The target is the serine/threonine-protein kinase mug51 from Schizosaccharomyces pombe.

Target sequence: MPALLKINKKKNGQTKIDRLFSKRRKTSLAIEKNHSKASMCTGQSPLNIISYNVPPLIVLRNKTIRNSIEVLVEEMFRDIQMRQQTNVLVAQCPRMIVETQLIGLFQSNYTSVAEELEQSIRTGDIRRLYLNRSDKFCGESCLILRPEFDKLFTYYLCKFKDQEHIYTLIFKLHKLLIENPLPSYTSEELKFNWEERRLLISMGFLILAGTDSYGISLPNLGIFTHILRNSRNDLSNYLKKRPYREVIESSLYNRNVSVACKKKNEAFFGWKFRLCDAIGAGLVDSFMTTCGRAFRLTKKGLEMKF

Starting nanobody, numbered sequentially along the chain: EVQLVESGGGLVQPGGSLTLSCAASGFEFHYYMMAWYRQAPGKKRELVAGITYTGDTVYMDSVKGRFTISRDNAKNSVYLQMNSLRAEDTAVYYCATDLHGFTALWYEGWFDLWGQGTLVTVSS

Modelled complex:
């Protein structure tokens, strides 16, 4: 039985890839509603719930969404690199965030920042990238800042410097994406023939999102999705084994990170970044208790398998 | 000493079976997707089968149902079980990976670590 009993003494599944693009903002509203419902349904928990509105896991002092993303990327990657300097996945991982981290960070406030985010995407300061089709990641996107985006294209061009056809194709794509930054592209907007578009899809630069709609991706998102998948699976498996599938935040931070590291030398982002993603992806609910912030595995989080 | 070493090739009769093995060393195998490619004389190298780090598989249409790719992360090895072999399966078979971990995509141009190949001959 739970050891926390005596405090009250009272001194989703996947459907279609086209749900990726603009429906992500609506997902944050749905997460907020699910949050409230799940907490109310589990009122038999030994935790004394005092609020369903929780403070952000990461305190940001920046005025713009672009600067907030910059800080998140810098802190997230500094944290993992300090803990896992020799891990090859960390060294090779593109510096970006998954959009669910923003949804989880801003929660009910995400709608108020979503317009600013879309504006920054249209200026090219931030690029939305779509995770390559996996039945398990369909509908998810990443956000990358312009400097890292350009750095990756420099690497791609260098890799194919001796293959002029491929080099020219990648060069033209990069230039198009910078000069005309759109959330998605039609075949007319891309200015590539059908064979070129097929090649770009096979190389991982384009994803078909509809009949004549192309989303942008990058070949090396696989590293990022691997680390993200590990983070989500670890959290889900841990919570499945907890009473009521709940945990107090401090217990997570006190949980020795070595559980994951000892097992496989696997790379994991820091707890705050993982929890933001889990909240935004609808894998956990968060709420305040008399013992502090707590998290509970949702039905979606229980059924997830990566 | 980062390398991939194939083994298990040989001569086999049509309808026979053969298991190819690929042993990896010098890198953290379980993080990487693995692929088998083949090249018949005078033909371009083509993807036969691939397996991701999570175990998801892909197969070319002509081998689907006959070939099975698998991995053993404890032994740093990937295998290709080939059943119901046909003369058109005759080729040099190569094990490959994207050593920099950049993709979960099967475009040959991303793969930067290759074995030396093992010959499979299907002949009466």
């Amino acid at each position: 039985m739970p050891a926390l009993l005596k405090i009250n003494k009272k001194k989703n599944g996947q459907t279609k890839i086209d749900r990726l693009f603009s429906k992500r903002r609506k997902t944050s509203l749905a997460i907020e509603k699910n949050h409230s419902k799940a907490s109310m349904c589990t009122g038999q928990s030994p935790l004394n719930i005092i609020s369903y509105n929780v403070p952000p896991l990461i305190v940001l002092r920046n005025k713009t969404i672009r600067n907030s993303i910059e800080v998140l990327v810098e802190e997230m990657f500094r944290d993992i690199q300090m803990r896992q300097q020799t891990n090859v996945l960390v060294a090779q991982c593109p510096r970006m965030i998954v959009e669910t981290q923003l949804i989880g960070l801003f929660q009910s406030n995400y709608t108020s920042v979503a317009e600013e985010l879309e504006q920054s995407i249209r200026t090219g300061d931030i690029r939305r990238l779509y995770l390559n089709r996996s039945d398990k990641f369909c509908g998810e996107s990443c956000l990358i800042l312009r400097p890292e985006f350009d750095k990756l294209f420099t690497y791609y061009l260098c890799k194919f410097k001796d293959q002029e056809h491929i080099y020219t194709l990648i060069f033209k794509l990069h230039k198009l994406l910078i000069e005309n930054p759109l959330p998605s592209y039609t075949s007319e907007e891309l200015k590539f023939n059908w064979e070129e578009r097929r090649l770009l899809i096979s190389m991982g630069f384009l994803i078909l999102a509809g009949t004549d709609s192309y989303g942008i991706s990058l070949p090396n998102l696989g590293i990022f999705t691997h680390i993200l998948r590990n983070s989500r699976n670890d959290l889900s498996n841990y919570l499945k084994k907890r009473p009521y599938r709940e945990v107090i935040e401090s217990s997570l931070y006190n949980r020795n990170v070595s559980v994951a590291c000892k097992k496989k030398n696997e790379a994991f982002f820091g707890w705050k970044f993982r929890l933001c993603d889990a909240i935004g992806a609808g894998l956990v609910d968060s709420f305040m208790t008399t013992c502090g912030r707590a998290f509970r595995l949702t039905k979606k989080g229980l059924e997830m398998k990566f | 000493e980062v390398q991939l070493v194939e083994s298990g090739g040989g001569l086999v009769q049509p309808g026979g079976s053969l298991t190819l093995s690929c042993a990896a060393s010098g890198f953290e195998f379980h993080y990487y997707m693995m692929a088998w490619y083949r090249q018949a004389p005078g033909k371009k190298r083509e993807l036969v089968a691939g397996i991701t780090y999570t175990g998801d598989t892909v197969y070319m249409d002509s081998v689907k149902g006959r070939f099975t790719i698998s991995r053993d992360n404890a032994k740093n090895s990937v295998y290709l079980q080939m059943n119901s072999l046909r003369a058109e399966d005759t080729a040099v078979y190569y094990c490959a990976t994207d050593l920099h971990g950049f993709t979960a995509l099967w475009y040959e141009g991303w793969f930067d670590l290759w074995g030396q190949g093992t010959l499979v001959t299907v002949s009466s």

All structures and changes in binding described here come from computation, not experiment.

## A104V

Is A104V beneficial, detrimental or neutral? Neutral, by prediction, so the starting sequence remains the working design. In the binder's CDR3, Ala104 has no stable contact, whereas valine meets target Ser134 and Gly222. Other contacts form too, but binder Leu105 leaves target Pro219, and the changes apparently balance out.

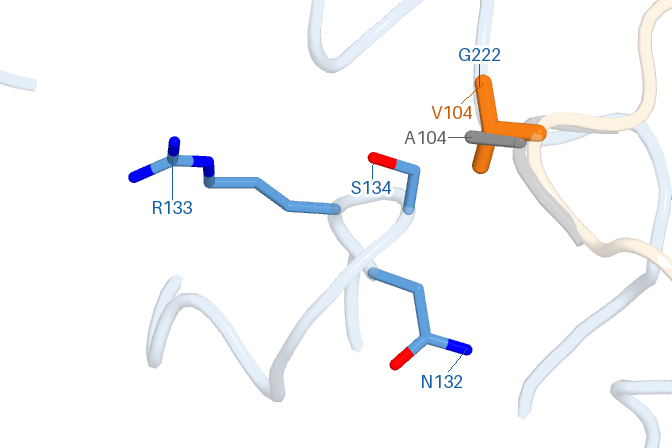
A104V is shown with the old side chain gray, the new one orange, and target Asn132, Arg133, Ser134 and Gly222 blue. Only one of the repeated predictions is pictured each time, with dashes for its possible hydrogen bonds; only those that persist from model to model count as bonds in the text.

## A104N

Does binding get worse or better with A104N? Better, the prediction says, and the replacement enters the working design. Asparagine only grazes target Gly222, where alanine has no lasting partner, so the contacts do not explain the gain.

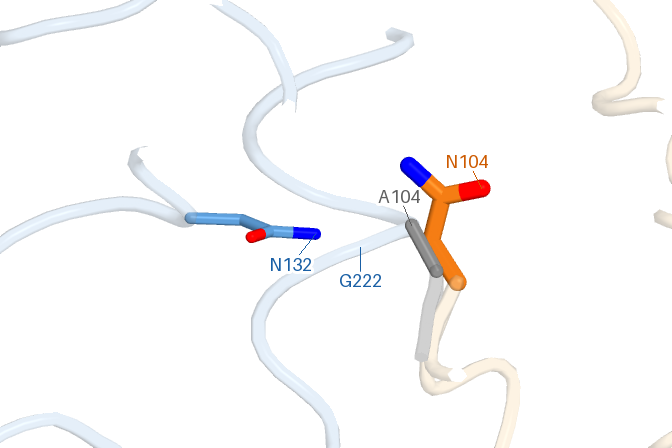
A104N is shown with target Asn132 and Gly222.

## H100Y

Does H100Y hurt or help binding? It is predicted to do neither, and His100 stays. Both rings at this CDR3 position merely brush target Gln92 and Tyr155, which suggests that neither contributes much.

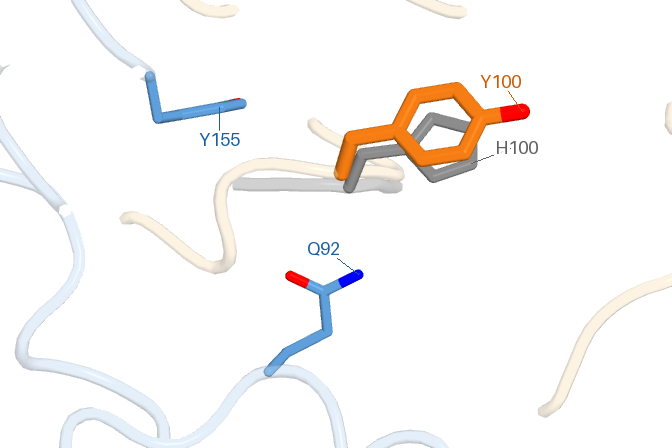
H100Y appears with target Gln92 and Tyr155.

## Y32T

Which label fits Y32T: beneficial, detrimental or neutral? Detrimental, as computed, so Tyr32 stays. This CDR1 tyrosine lightly touches target Val88, while threonine holds no contact. Binder Phe102 also loses target Leu89 and Ile223, and binder Leu105 loses target Pro219, so the tyrosine may help position CDR3.

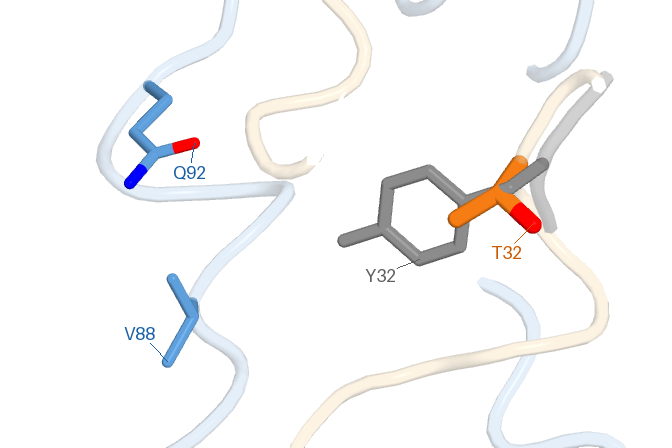
Y32T is drawn with target Val88 and Gln92.

## L105V

Is binding worse or better with L105V? Far better, by prediction, and Val105 joins Asn104 in the working design. In CDR3, leucine lies against target Gly204 and Pro219, while valine keeps only Pro219. Binder Asp98 gains a salt bridge to target Lys159, and binder Phe102 settles against target Val88 and Gln92. The shorter side chain may let the whole loop sit more snugly.

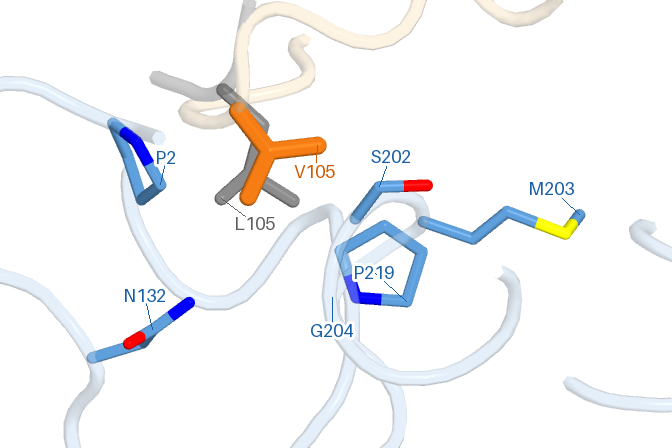
L105V is shown with target residues including Met203, Gly204 and Pro219.

## H30Q+W110R

Would H30Q+W110R hurt or help? It greatly hurts predicted binding and is set aside. In CDR1, His30 only skims target Glu266. In CDR3, Trp110 rests against target Tyr156, Lys159, Phe160, Met203, Phe205 and Pro219, and hydrogen-bonds to the Met203 backbone.

The variant cannot be placed reliably on the target, so its contacts are unknown. A positive charge probably suits this largely hydrophobic patch poorly, though neither replacement is tested alone.

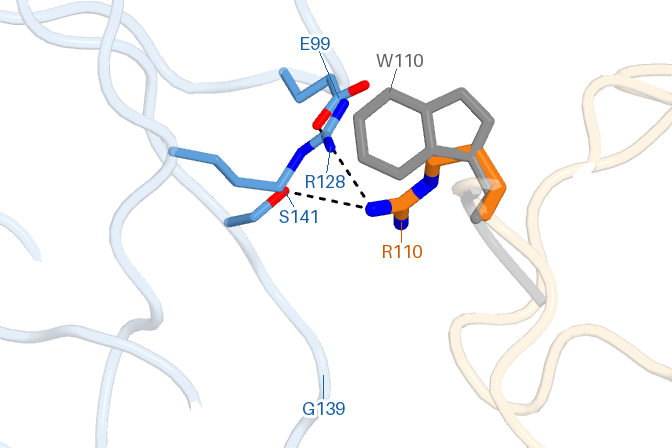
W110R is shown with the old binder overlaid on the new pose, alongside target Glu99, Arg128, Gly139 and Ser141.

## H30Q+Y53K

Would you call H30Q+Y53K beneficial, detrimental or neutral? Strongly detrimental in the prediction, so neither replacement is kept. Gln30 meets target Asn265 instead of skimming Glu266. In CDR2, Lys53 retains the tyrosine's contact with target His226, adding Asn265 and a salt bridge to Glu266.

However, the binder shifts, losing its Asp98 salt bridge and part of its Phe102 packing. Those losses may outweigh the gains, but cannot be assigned to either replacement alone.

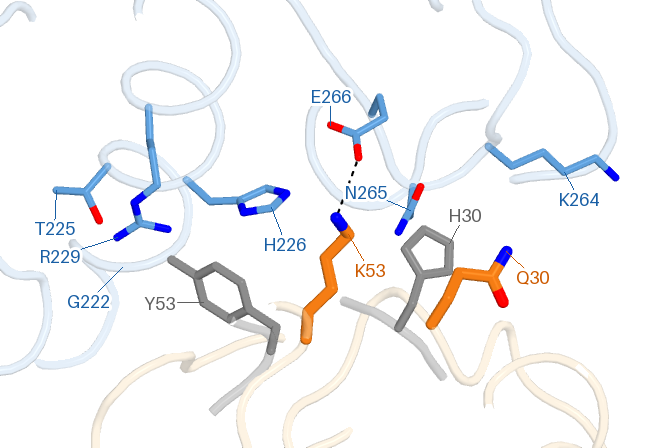
H30Q+Y53K appears with target residues including His226, Asn265 and Glu266.

## T103F+N104I

Does T103F+N104I make binding worse or better? Far worse, as modelled, and the working design stands. In CDR3, Thr103 and the Asn104 backbone both hydrogen-bond to the backbone of target Pro219, and Asn104 lies against target Gly222.

In the variant those bonds are gone. Phe103 contacts target Tyr155, Tyr156, Pro219 and Asn220, while Ile104 contacts target Gly222 and His226. The binder moves and its Asp98 salt bridge breaks, suggesting that this bulkier, nonpolar pair unseats the loop.

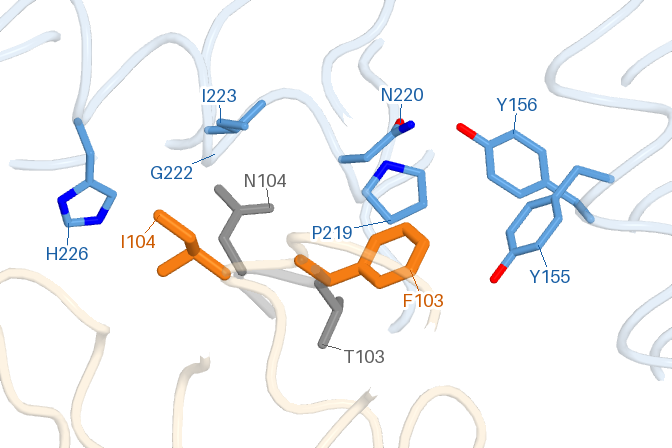
T103F+N104I is drawn with target residues including Tyr155, Pro219, Gly222 and His226.

## H30R+T54E

Is H30R+T54E beneficial, detrimental or neutral? Slightly beneficial, by prediction, and both replacements enter the working design. In CDR2, Thr54 already touches target Arg229. Glutamate keeps that contact, adds a salt bridge to the same arginine, and hydrogen-bonds to target His226.

Arg30, like histidine, only brushes target Glu266, and now Asn265 too. The charge pairing at position 54 is the likelier cause, although no variant isolates it.

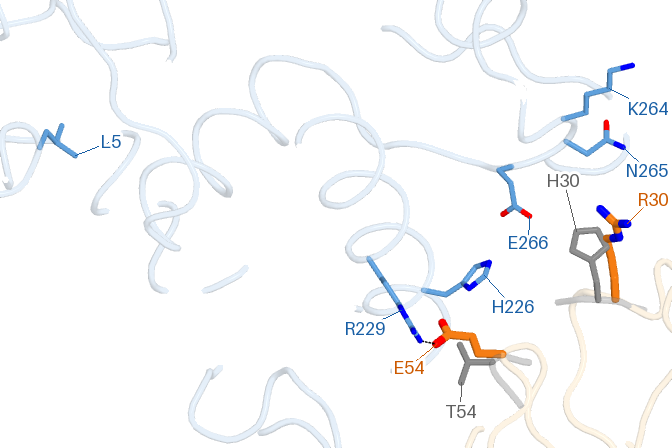
H30R+T54E is shown with target residues including His226, Arg229, Asn265 and Glu266.

## W110M

Will binding be worse or better with W110M? Neither is expected, and Trp110 stays. Methionine retains most of tryptophan's packing, losing target Phe205 and the hydrogen bond to the Met203 backbone. A flexible hydrophobic chain seems able to cover this patch adequately.

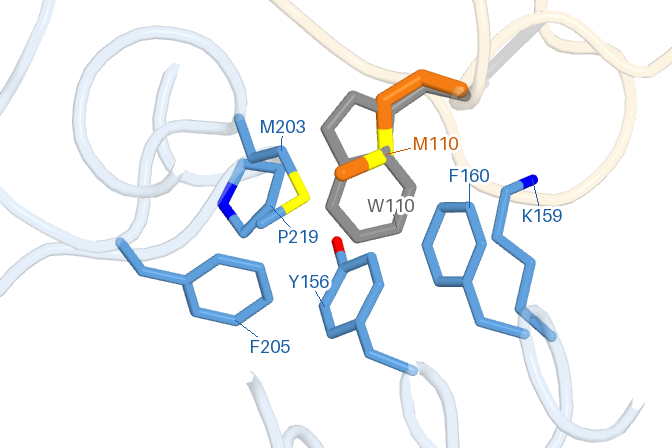
W110M appears with target Tyr156, Lys159, Phe160, Met203, Phe205 and Pro219.

## V105I

Does V105I hurt or help? It hurts predicted binding, so Val105 stays. Valine contacts only target Pro219, while isoleucine also reaches Met203 and Gly204. Leucine and isoleucine both extend to Gly204 and both fare worse than valine, which suggests that room here is limited.

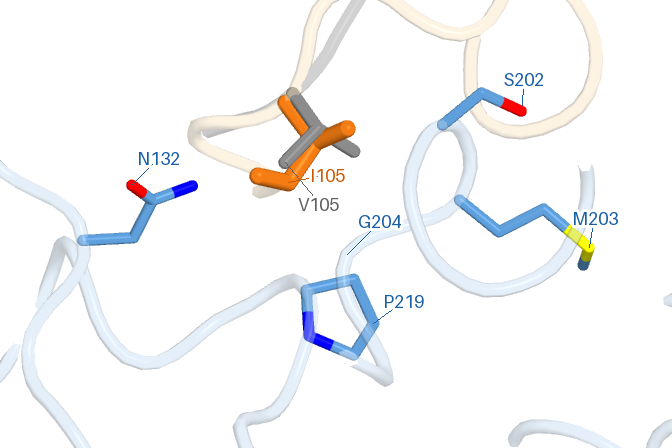
V105I is drawn with target residues including Met203, Gly204 and Pro219.

## G109M

Which describes G109M: beneficial, detrimental or neutral? Strongly detrimental, as computed, so Gly109 stays. This CDR3 glycine grazes target Lys159 and Phe160, whereas methionine presses against Phe160. The binder loses its Asp98 salt bridge and the hydrogen bonds from Tyr53 and Glu54. The loop may need glycine's small size or backbone freedom.

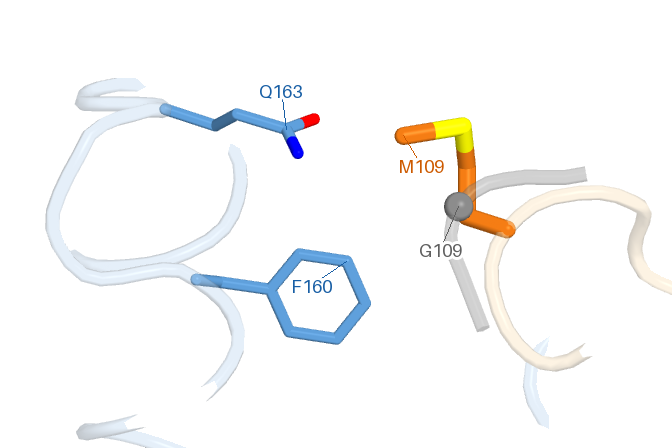
G109M is shown with target Phe160 and Gln163.

## E28T

Does binding become worse or better with E28T? Neither, by prediction, and Glu28 stays. Neither side chain at this CDR1 position holds a target contact. Binder Arg30 gains contacts with target Lys264 while binder Glu54 loses its salt bridge, perhaps an even trade.

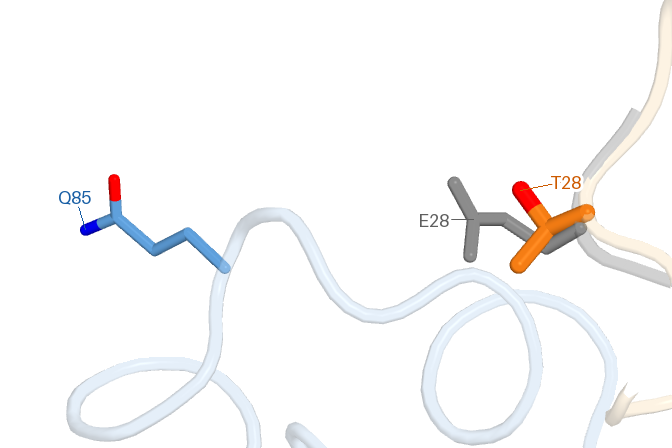
E28T appears with target Gln85.

## T52F

Would T52F hurt or help binding? It is predicted to do neither, so Thr52 stays. This CDR2 threonine has no stable partner, while phenylalanine reaches target Arg133 and Ser134. Nearby binder Glu54 loses its hydrogen bond to target His226 and its packing against Arg229, which may cancel the gain.

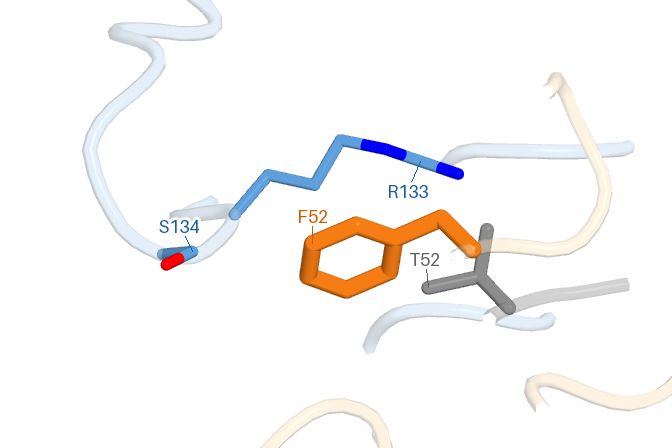
T52F is drawn with target Arg133 and Ser134.

## The resulting design

The best design overall carries H30R+T54E+A104N+L105V. It is predicted to bind far better than the start, with a confidently modelled interface.

Final sequence: EVQLVESGGGLVQPGGSLTLSCAASGFEFRYYMMAWYRQAPGKKRELVAGITYEGDTVYMDSVKGRFTISRDNAKNSVYLQMNSLRAEDTAVYYCATDLHGFTNVWYEGWFDLWGQGTLVTVSS

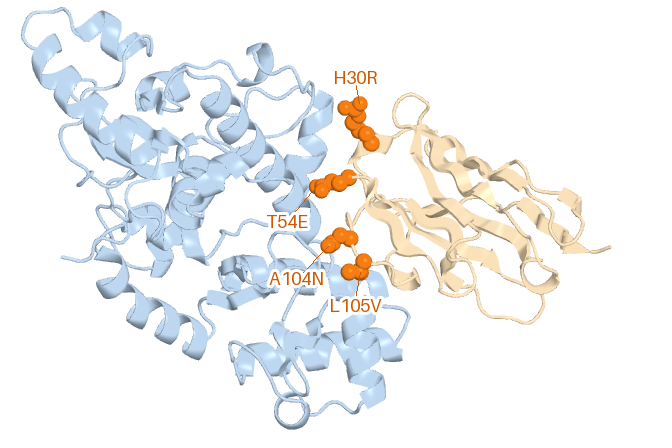
The whole final complex shows the target in pale blue and the binder in pale orange, with side chains that differ from the start as orange spheres.

## What mug51 wants from a binder

The predictions favor an interface carried mainly by hydrophobic side chains in CDR3. Binder Phe102 covers target Val88, Leu89, Gln92 and Ile223. Binder Tyr107 and Trp110 share the patch around target Phe160 and Met203, with methionine serving about equally well at 110. At binder position 105, compact valine is preferred against target Pro219.

Polar contacts surround this core. Binder Thr103 and the Asn104 backbone hydrogen-bond to the target backbone at Pro219. The binder's acidic residues meet positive charges, with Asp98 and Asp112 at target Lys159 and Glu54 at target Arg229. Binder Tyr31 and Tyr53 add aromatic packing against target Leu89 and His226 respectively, and tyrosine is favored over threonine at binder position 32.

The predictions argue against extra bulk at 105 or 109, a large nonpolar pair at 103 and 104, and a positive charge at 53 or 110, at least alongside H30Q. They favor keeping CDR3 seated, with its Asp98 salt bridge intact, over simply adding contacts.